Q: What surface does this nanobody cover on its target, a DUF1476 domain-containing protein from Alphaproteobacteria?

Target: MTTFDKREEGFERKFALDEEQKFKAEARRSKLLGLWVADKLGLSGDAAAAYAKEVVVADLEEAGDADVVRKVTKDLADKGITLPETELRAKMTELYAQAVQEVKAGI

Starting nanobody: EVQLVESGGGLVQPGGSLRLSCTTSTSRFPFFTPGWYRQAPGKQRELVASITSGGSTNYADSMKGRFTISRDNARNTVFLEMNNLTTEDTAVYYCNADVKVNGVSLGLYWGQGTQVTVSS

In silico complex, binder last:
């Protein structure tokens, strides 16, 4: 019933993403994260781009972000870098907000 | 893991036509911007055509309207129809499946390539 009407339809369009926009924001967030992590790993140029692609692929093969968190945490740990999960998730939230703005601007 | 499988390559005489297909294993294909690239021996890989999730097409200038890209989202497939082929079109043709945000490519997936040879 209420799902049919103007259940804040205008409000939802203003503040919500459709499924394509969520998909694009997720992919963009993971690319930004991968580049940020690549810098910490000492990667540059083509190597940094390749790493960022690995992060995007990990994120987009399954819903949710657990695979990305595990990958990034392991890759950093292999280089002797400890990044607390709380800090990683805070960065991911920041980058997702940025990605959402970029996707909306391209609408 | 997402896989891209190209088909439809082969030998063709000058002036001939081929239709390339690329099928993806992901149901998320409707959100992608797939495309075709080619690489001739000793040359860099170059864009041939791409098609956005919304159906807008982009062609390299050198294709001069001889090639047509299309997509079938129900079959997770992108096509390249190539007409009036010349020996200069001989190359390995690669399918790509990509995500673009504000026109910026993320460069996600590539196929293994299919050989197109135009005999002289």
């Amino acid at each position: 019933m209420t799902t049919f009407d103007k259940r804040e339809e205008g409000f939802e369009r203003k503040f919500a993403l459709d499924e394509e926009q969520k998909f694009k924001a997720e992919a963009r967030r993971s690319k930004l994260l991968g580049l940020w992590v690549a810098d910490k790993l000492g990667l540059s140029g083509d190597a940094a781009a390749a790493y960022a692609k690995e992060v995007v692929v990990a994120d987009l093969e399954e819903a949710g972000d657990a695979d990305v968190v595990r990958k990034v945490t392991k890759d950093l740990a292999d280089k002797g870098i400890t990044l607390p999960e709380t800090e990683l998730r805070a960065k991911m939230t920041e980058l997702y907000a940025q990605a959402v703005q970029e996707v909306k601007a391209g609408i | 893991e997402v896989q891209l499988v190209e088909s439809g390559g082969g030998l063709v005489q000058p002036g001939g036509s081929l239709r390339l297909s690329c099928t993806t294993s992901t149901s998320r294909f409707p959100f992608f911007t797939p495309g075709w690239y080619r690489q001739a021996p000793g040359k860099q890989r170059e864009l041939v055509a791409s098609i956005t999730s919304g159906g807008s097409t982009n062609y390299a200038d050198s294709m001069k309207g001889r090639f047509t890209i299309s997509r079938d989202n129900a079959r997770n497939t992108v096509f390249l129809e190539m007409n009036n082929l010349t020996t200069e079109d001989t190359a390995v043709y690669y399918c790509n499946a990509d995500v673009k945000v504000n026109g910026v490519s993320l460069g996600l997936y590539w196929g293994q390539g299919t050989q197109v040879t135009v005999s002289s």

A: It covers a largely helical face, where the target's hydrophobic F23, A27, V56 and V57 lie among charged residues such as E19, E20, K31 and K53. Numbering runs sequentially along each chain, without an antibody scheme. All structures and outcomes here are computed, so every statement about binding is a prediction, not a measurement.

Q: In the binder's CDR2, S53 hydrogen-bonds to the target's E20. What does S53R do?

A: It comes out behind the starting design in the prediction, with no reliable pose. Arginine could pair with glutamate in principle, but it may be too long for a spot that serine fits.

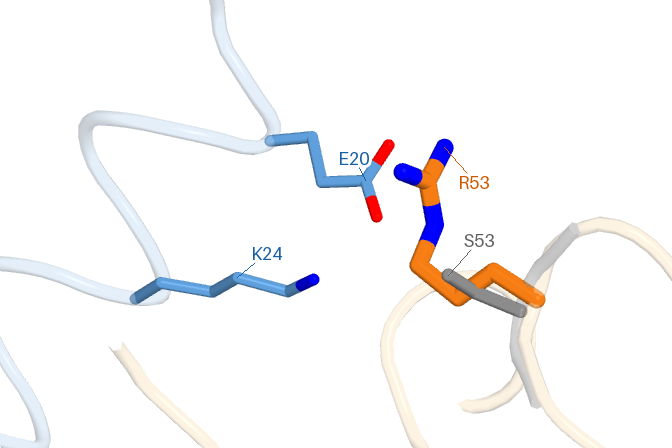
S53R laid onto the earlier pose near the target's E20 and K24, with the old side chain gray, the new one orange and target residues blue. Dashes in these pictures mark polar contacts in a single prediction; the text goes by what most predictions agree on, which may be fewer bonds.

Q: N102 in CDR3 only grazes the target's E102 and G106. What about N102F?

A: The prediction is about level, so the working design, meaning the best so far, stays unchanged. The ring packs on the target's R28 and K31, but the binder's L106 leaves A27 and its L108 loses a backbone hydrogen bond to K53. Gains and losses may cancel.

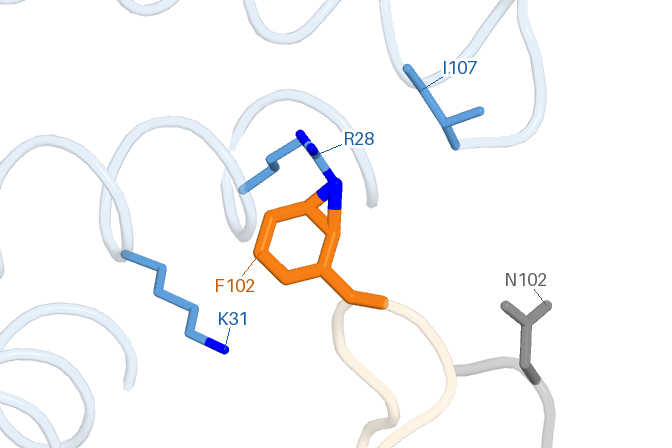
N102F with the target's R28, K31 and I107, the old binder laid onto the new pose.

Q: V99, also in CDR3, rests against the target's F23. How does V99P fare?

A: It is expected to reduce affinity, and no dependable pose emerges. Proline restricts the backbone and removes its amide hydrogen, which could distort the loop.

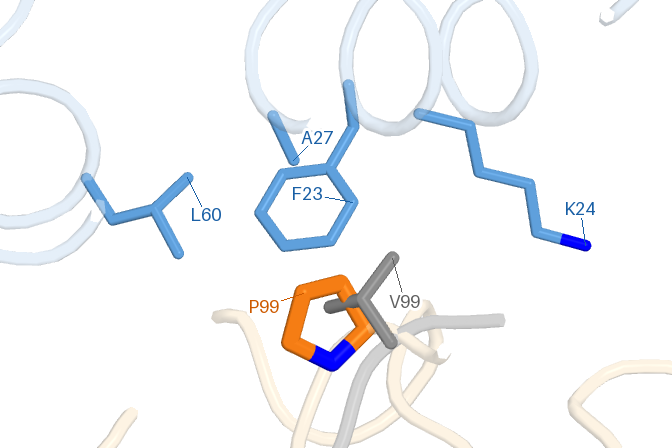
V99P with the target's F23, K24, A27 and L60.

Q: The binder's V101 packs on the target's R28. What happens with V101G?

A: Predicted affinity hardly moves, and valine stays. Glycine makes no steady contact, and the binder loses its L106 packing on K31 and L108 bond to K53, while its F32 and Y109 reach the target's L60. The interface seems able to compensate for the missing side chain.

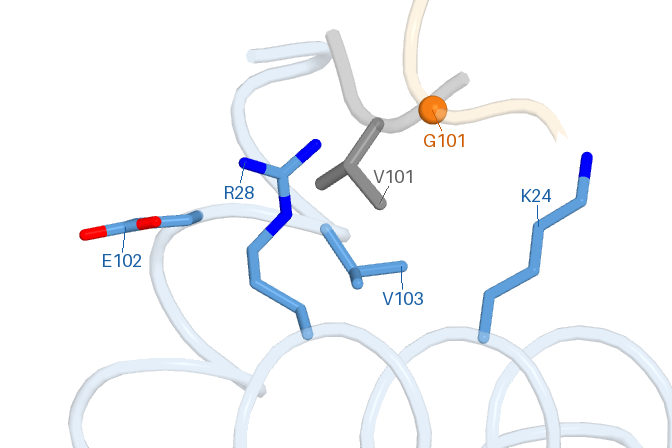
V101G with the target's K24, R28, E102 and V103.

Q: F32 in CDR1 lies against the target's F23. And F32S?

A: That design comes out far behind in the prediction and has no convincing placement. Small, polar serine probably leaves a gap where hydrophobic bulk covered the target's ring.

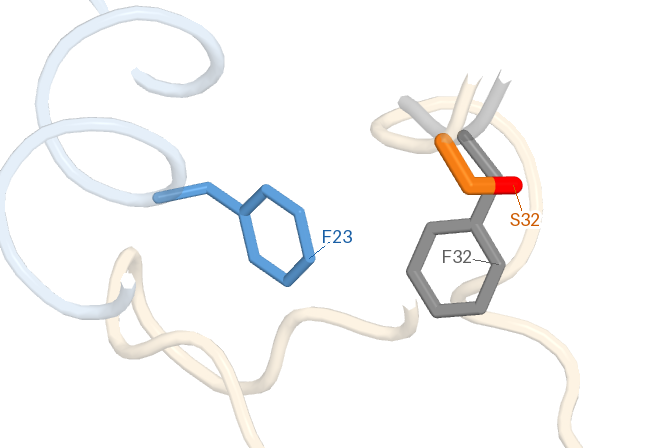
F32S laid onto the earlier pose beside the target's F23.

Q: Its neighbor F31 packs on the target's E19, E20 and F23. What does F31R do?

A: It is expected to reduce affinity sharply, and the pose becomes uncertain. Although the glutamates offer opposite charge, a flexible arginine apparently cannot replace the ring's packing.

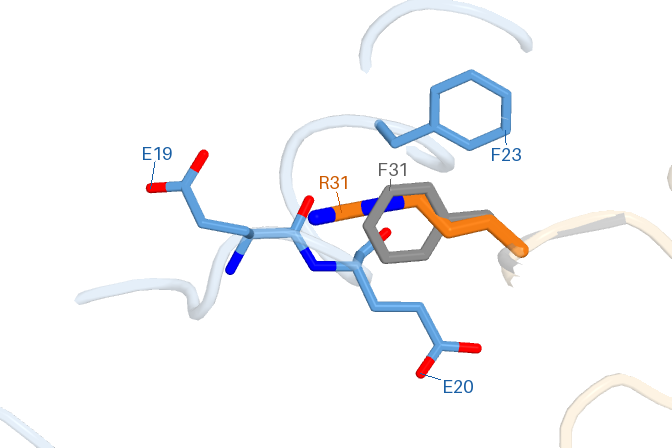
F31R laid onto the earlier pose near the target's E19, E20 and F23.

Q: Back at the binder's F32, which touches the target's F23, how does F32M compare?

A: It comes out ahead in the prediction and becomes the working design. Methionine still packs on F23. The binder's V99 gains the target's L60, L106 gains R28, and Y109 hydrogen-bonds to the V57 backbone. Meanwhile the binder's V101 leaves R28, and G107 and L108 lose their backbone bonds to K53. A flexible hydrophobic chain may keep F23 covered while letting CDR3 resettle.

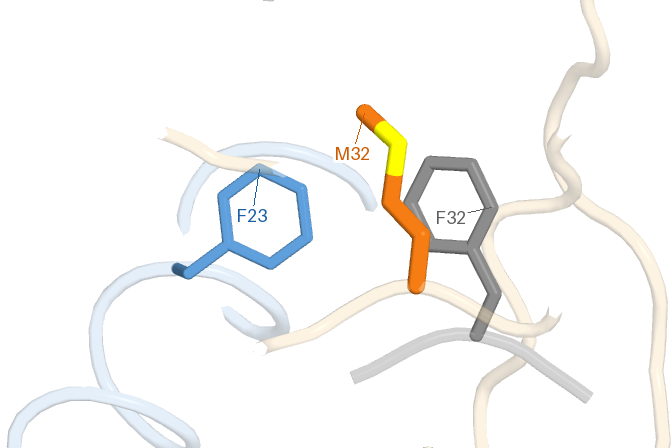
F32M beside the target's F23.

Q: L108 in CDR3 now only brushes the target's V57. What about L108I?

A: This substitution is expected to enhance affinity and joins F32M in the working design. Isoleucine touches V57 just as lightly, so contacts do not explain the gain. Branching next to the backbone might steady the loop.

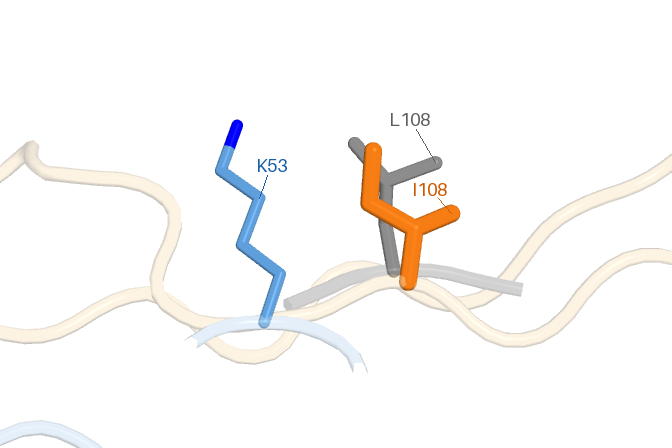
L108I with the target's K53.

Q: The binder's N102 now packs on the target's G106 and hydrogen-bonds to its backbone. How does N102V do?

A: It falls far behind in the prediction. Valine packs on the target's G106 and I107 but cannot make that side-chain bond. The binder's L106 also leaves V56, and its Y109 loses the bond to V57. Asparagine may anchor this pose, an anchor not yet established when phenylalanine was tolerated.

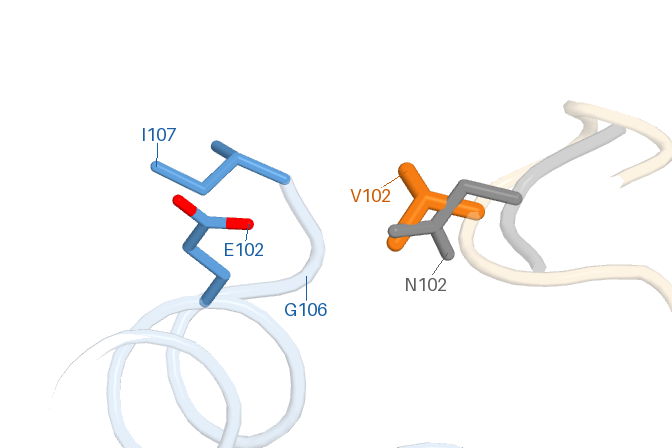
N102V with the target's E102, G106 and I107.

Q: F31 of the binder still sits on the target's E19, E20 and F23. What does F31I give?

A: A large drop in affinity is expected, with no trustworthy pose. Isoleucine is hydrophobic but smaller and not flat, so shape seems to matter here.

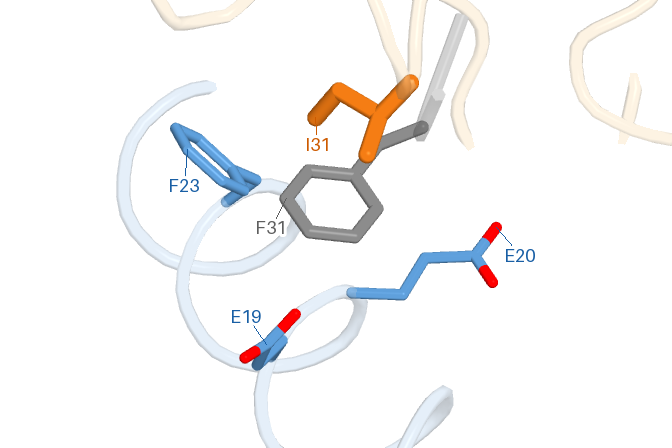
F31I with the target's E19, E20 and F23.

Q: The binder's V101 now rests on the target's K24. And V101P?

A: The prediction puts it far behind, without a settled pose. Glycine was tolerated here in the starting design, so proline's backbone constraint is a likelier cause than the loss of valine.

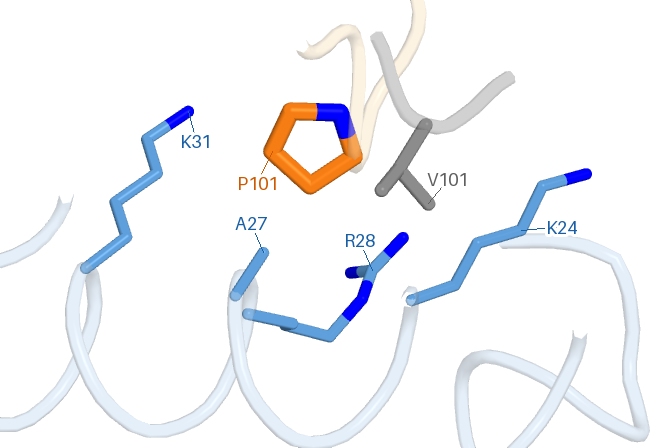
V101P with the target's K24, A27, R28 and K31.

Q: The binder's own R28, in CDR1, packs on the target's F23 and forms a salt bridge with E26. What does R28L do?

A: It is expected to reduce affinity greatly, and the binder is no longer placed reliably. Leucine lacks both the charge and the reach that probably let arginine serve these partners together.

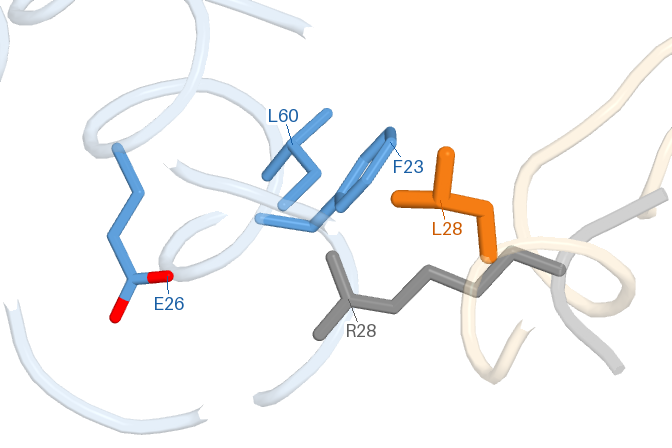
R28L with the target's F23, E26 and L60.

Q: K100 in CDR3 makes only glancing contact with the target's K24. How about K100L?

A: It comes out roughly even in the prediction and is not kept. Leucine is just as peripheral, which suggests that the target senses little of this side chain.

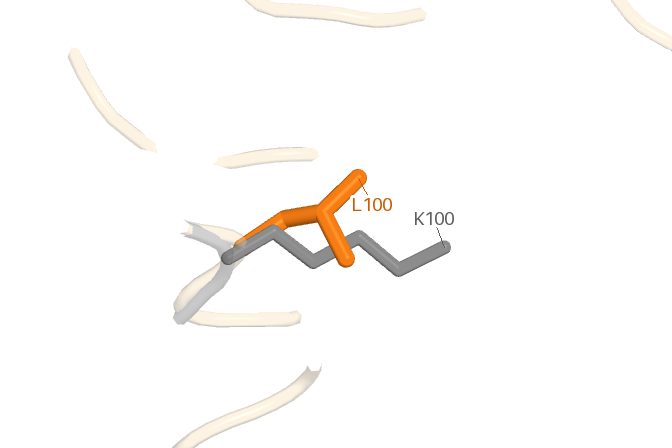
K100L, with no target residue close enough to be drawn.

Q: Returning to the binder's F31, against the target's E19, E20 and F23, how does F31L fare?

A: It comes out far behind in the prediction, and its placement is unclear. With arginine, isoleucine and leucine all losing ground, the likely requirement is a broad, flat aromatic ring, which neither charge nor hydrophobicity alone replaces.

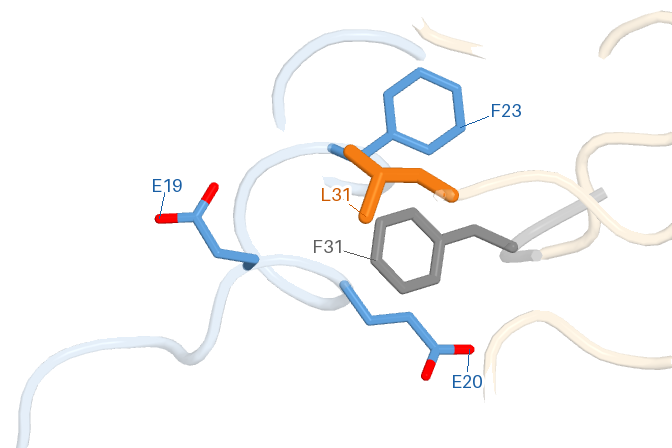
F31L with the target's E19, E20 and F23.

Q: Y109 in CDR3 packs on the target's V57 and L60 and hydrogen-bonds to their backbones. What happens with Y109V?

A: It comes out far ahead in the prediction and enters the working design. Valine keeps only the packing on V57, but the binder's V2 and R28 now pack on the target's L60, and its T26 hydrogen-bonds to the L60 backbone. Removing the bulky ring plausibly lets the N-terminus and CDR1 close in.

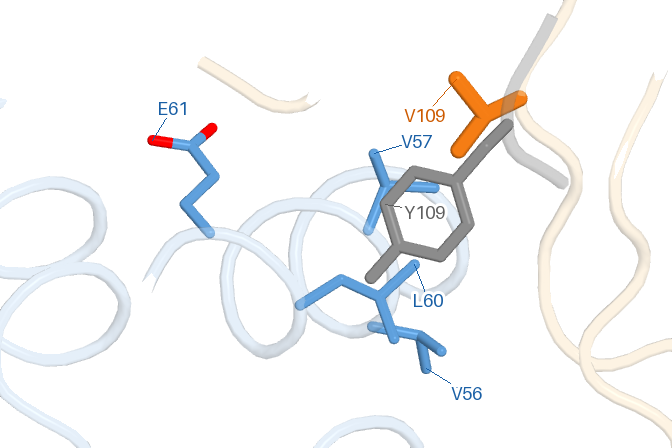
Y109V with the target's V56, V57, L60 and E61.

Q: The binder's I108 just skims the target's V57. What does I108T do?

A: Affinity is expected to stay about the same, and isoleucine remains. Threonine makes equally faint contact. It is more polar but also branches next to the backbone, which fits the idea that shape counts for more than hydrophobicity here.

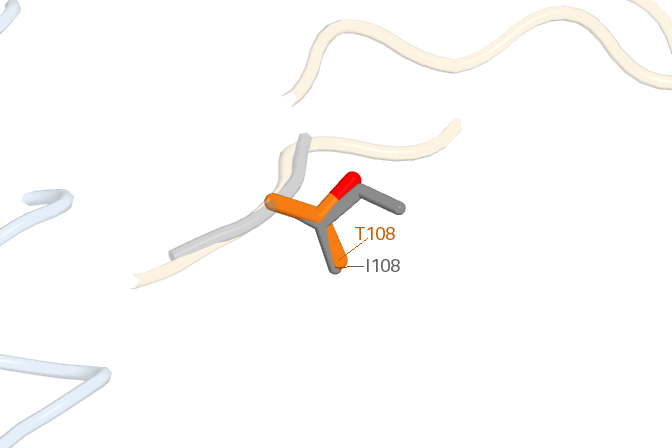
I108T, with no target residue close enough to be drawn.

Q: The binder's V99 now packs on the target's F23, V56 and L60. And V99E?

A: It is expected to reduce affinity severely, leaving no credible pose. Glutamate would bring a charge among hydrophobic side chains, where shedding its water is probably costly.

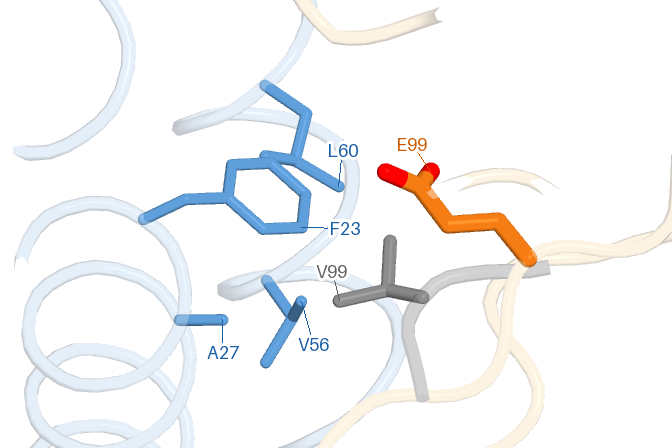
V99E with the target's F23, A27, V56 and L60.

Q: Which design is best overall?

A: The one carrying F32M/L108I/Y109V. It comes out far ahead of the start in the prediction, and its interface is modelled with confidence.

Final nanobody: EVQLVESGGGLVQPGGSLRLSCTTSTSRFPFMTPGWYRQAPGKQRELVASITSGGSTNYADSMKGRFTISRDNARNTVFLEMNNLTTEDTAVYYCNADVKVNGVSLGIVWGQGTQVTVSS

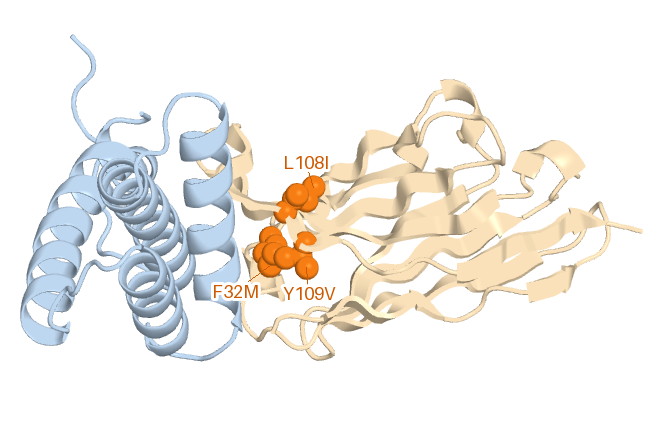
The whole final complex, with the target pale blue, the binder pale orange and the side chains that differ from the start as orange spheres.

Q: What does this target want from a binder?

A: The predictions favor close cover of the target's F23 and L60. On the binder, that means an aromatic ring at 31, a flexible hydrophobic methionine at 32, a compact hydrophobic valine at 99 and an arginine at 28 that also pairs with the target's E26. Valine at 109 appears to leave room for the binder's V2 and T26 to reach the target's L60. At the edges, the predictions favor keeping serine at 53 for the target's E20 and asparagine at 102 beside its G106. Position 108 seems to suit a side chain branched next to the backbone, while 100 looks tolerant.

They disfavor proline at 99 or 101, glutamate at 99, serine at 32, arginine at 53, valine at 102, and giving up the binder's ring at 31 or its arginine at 28.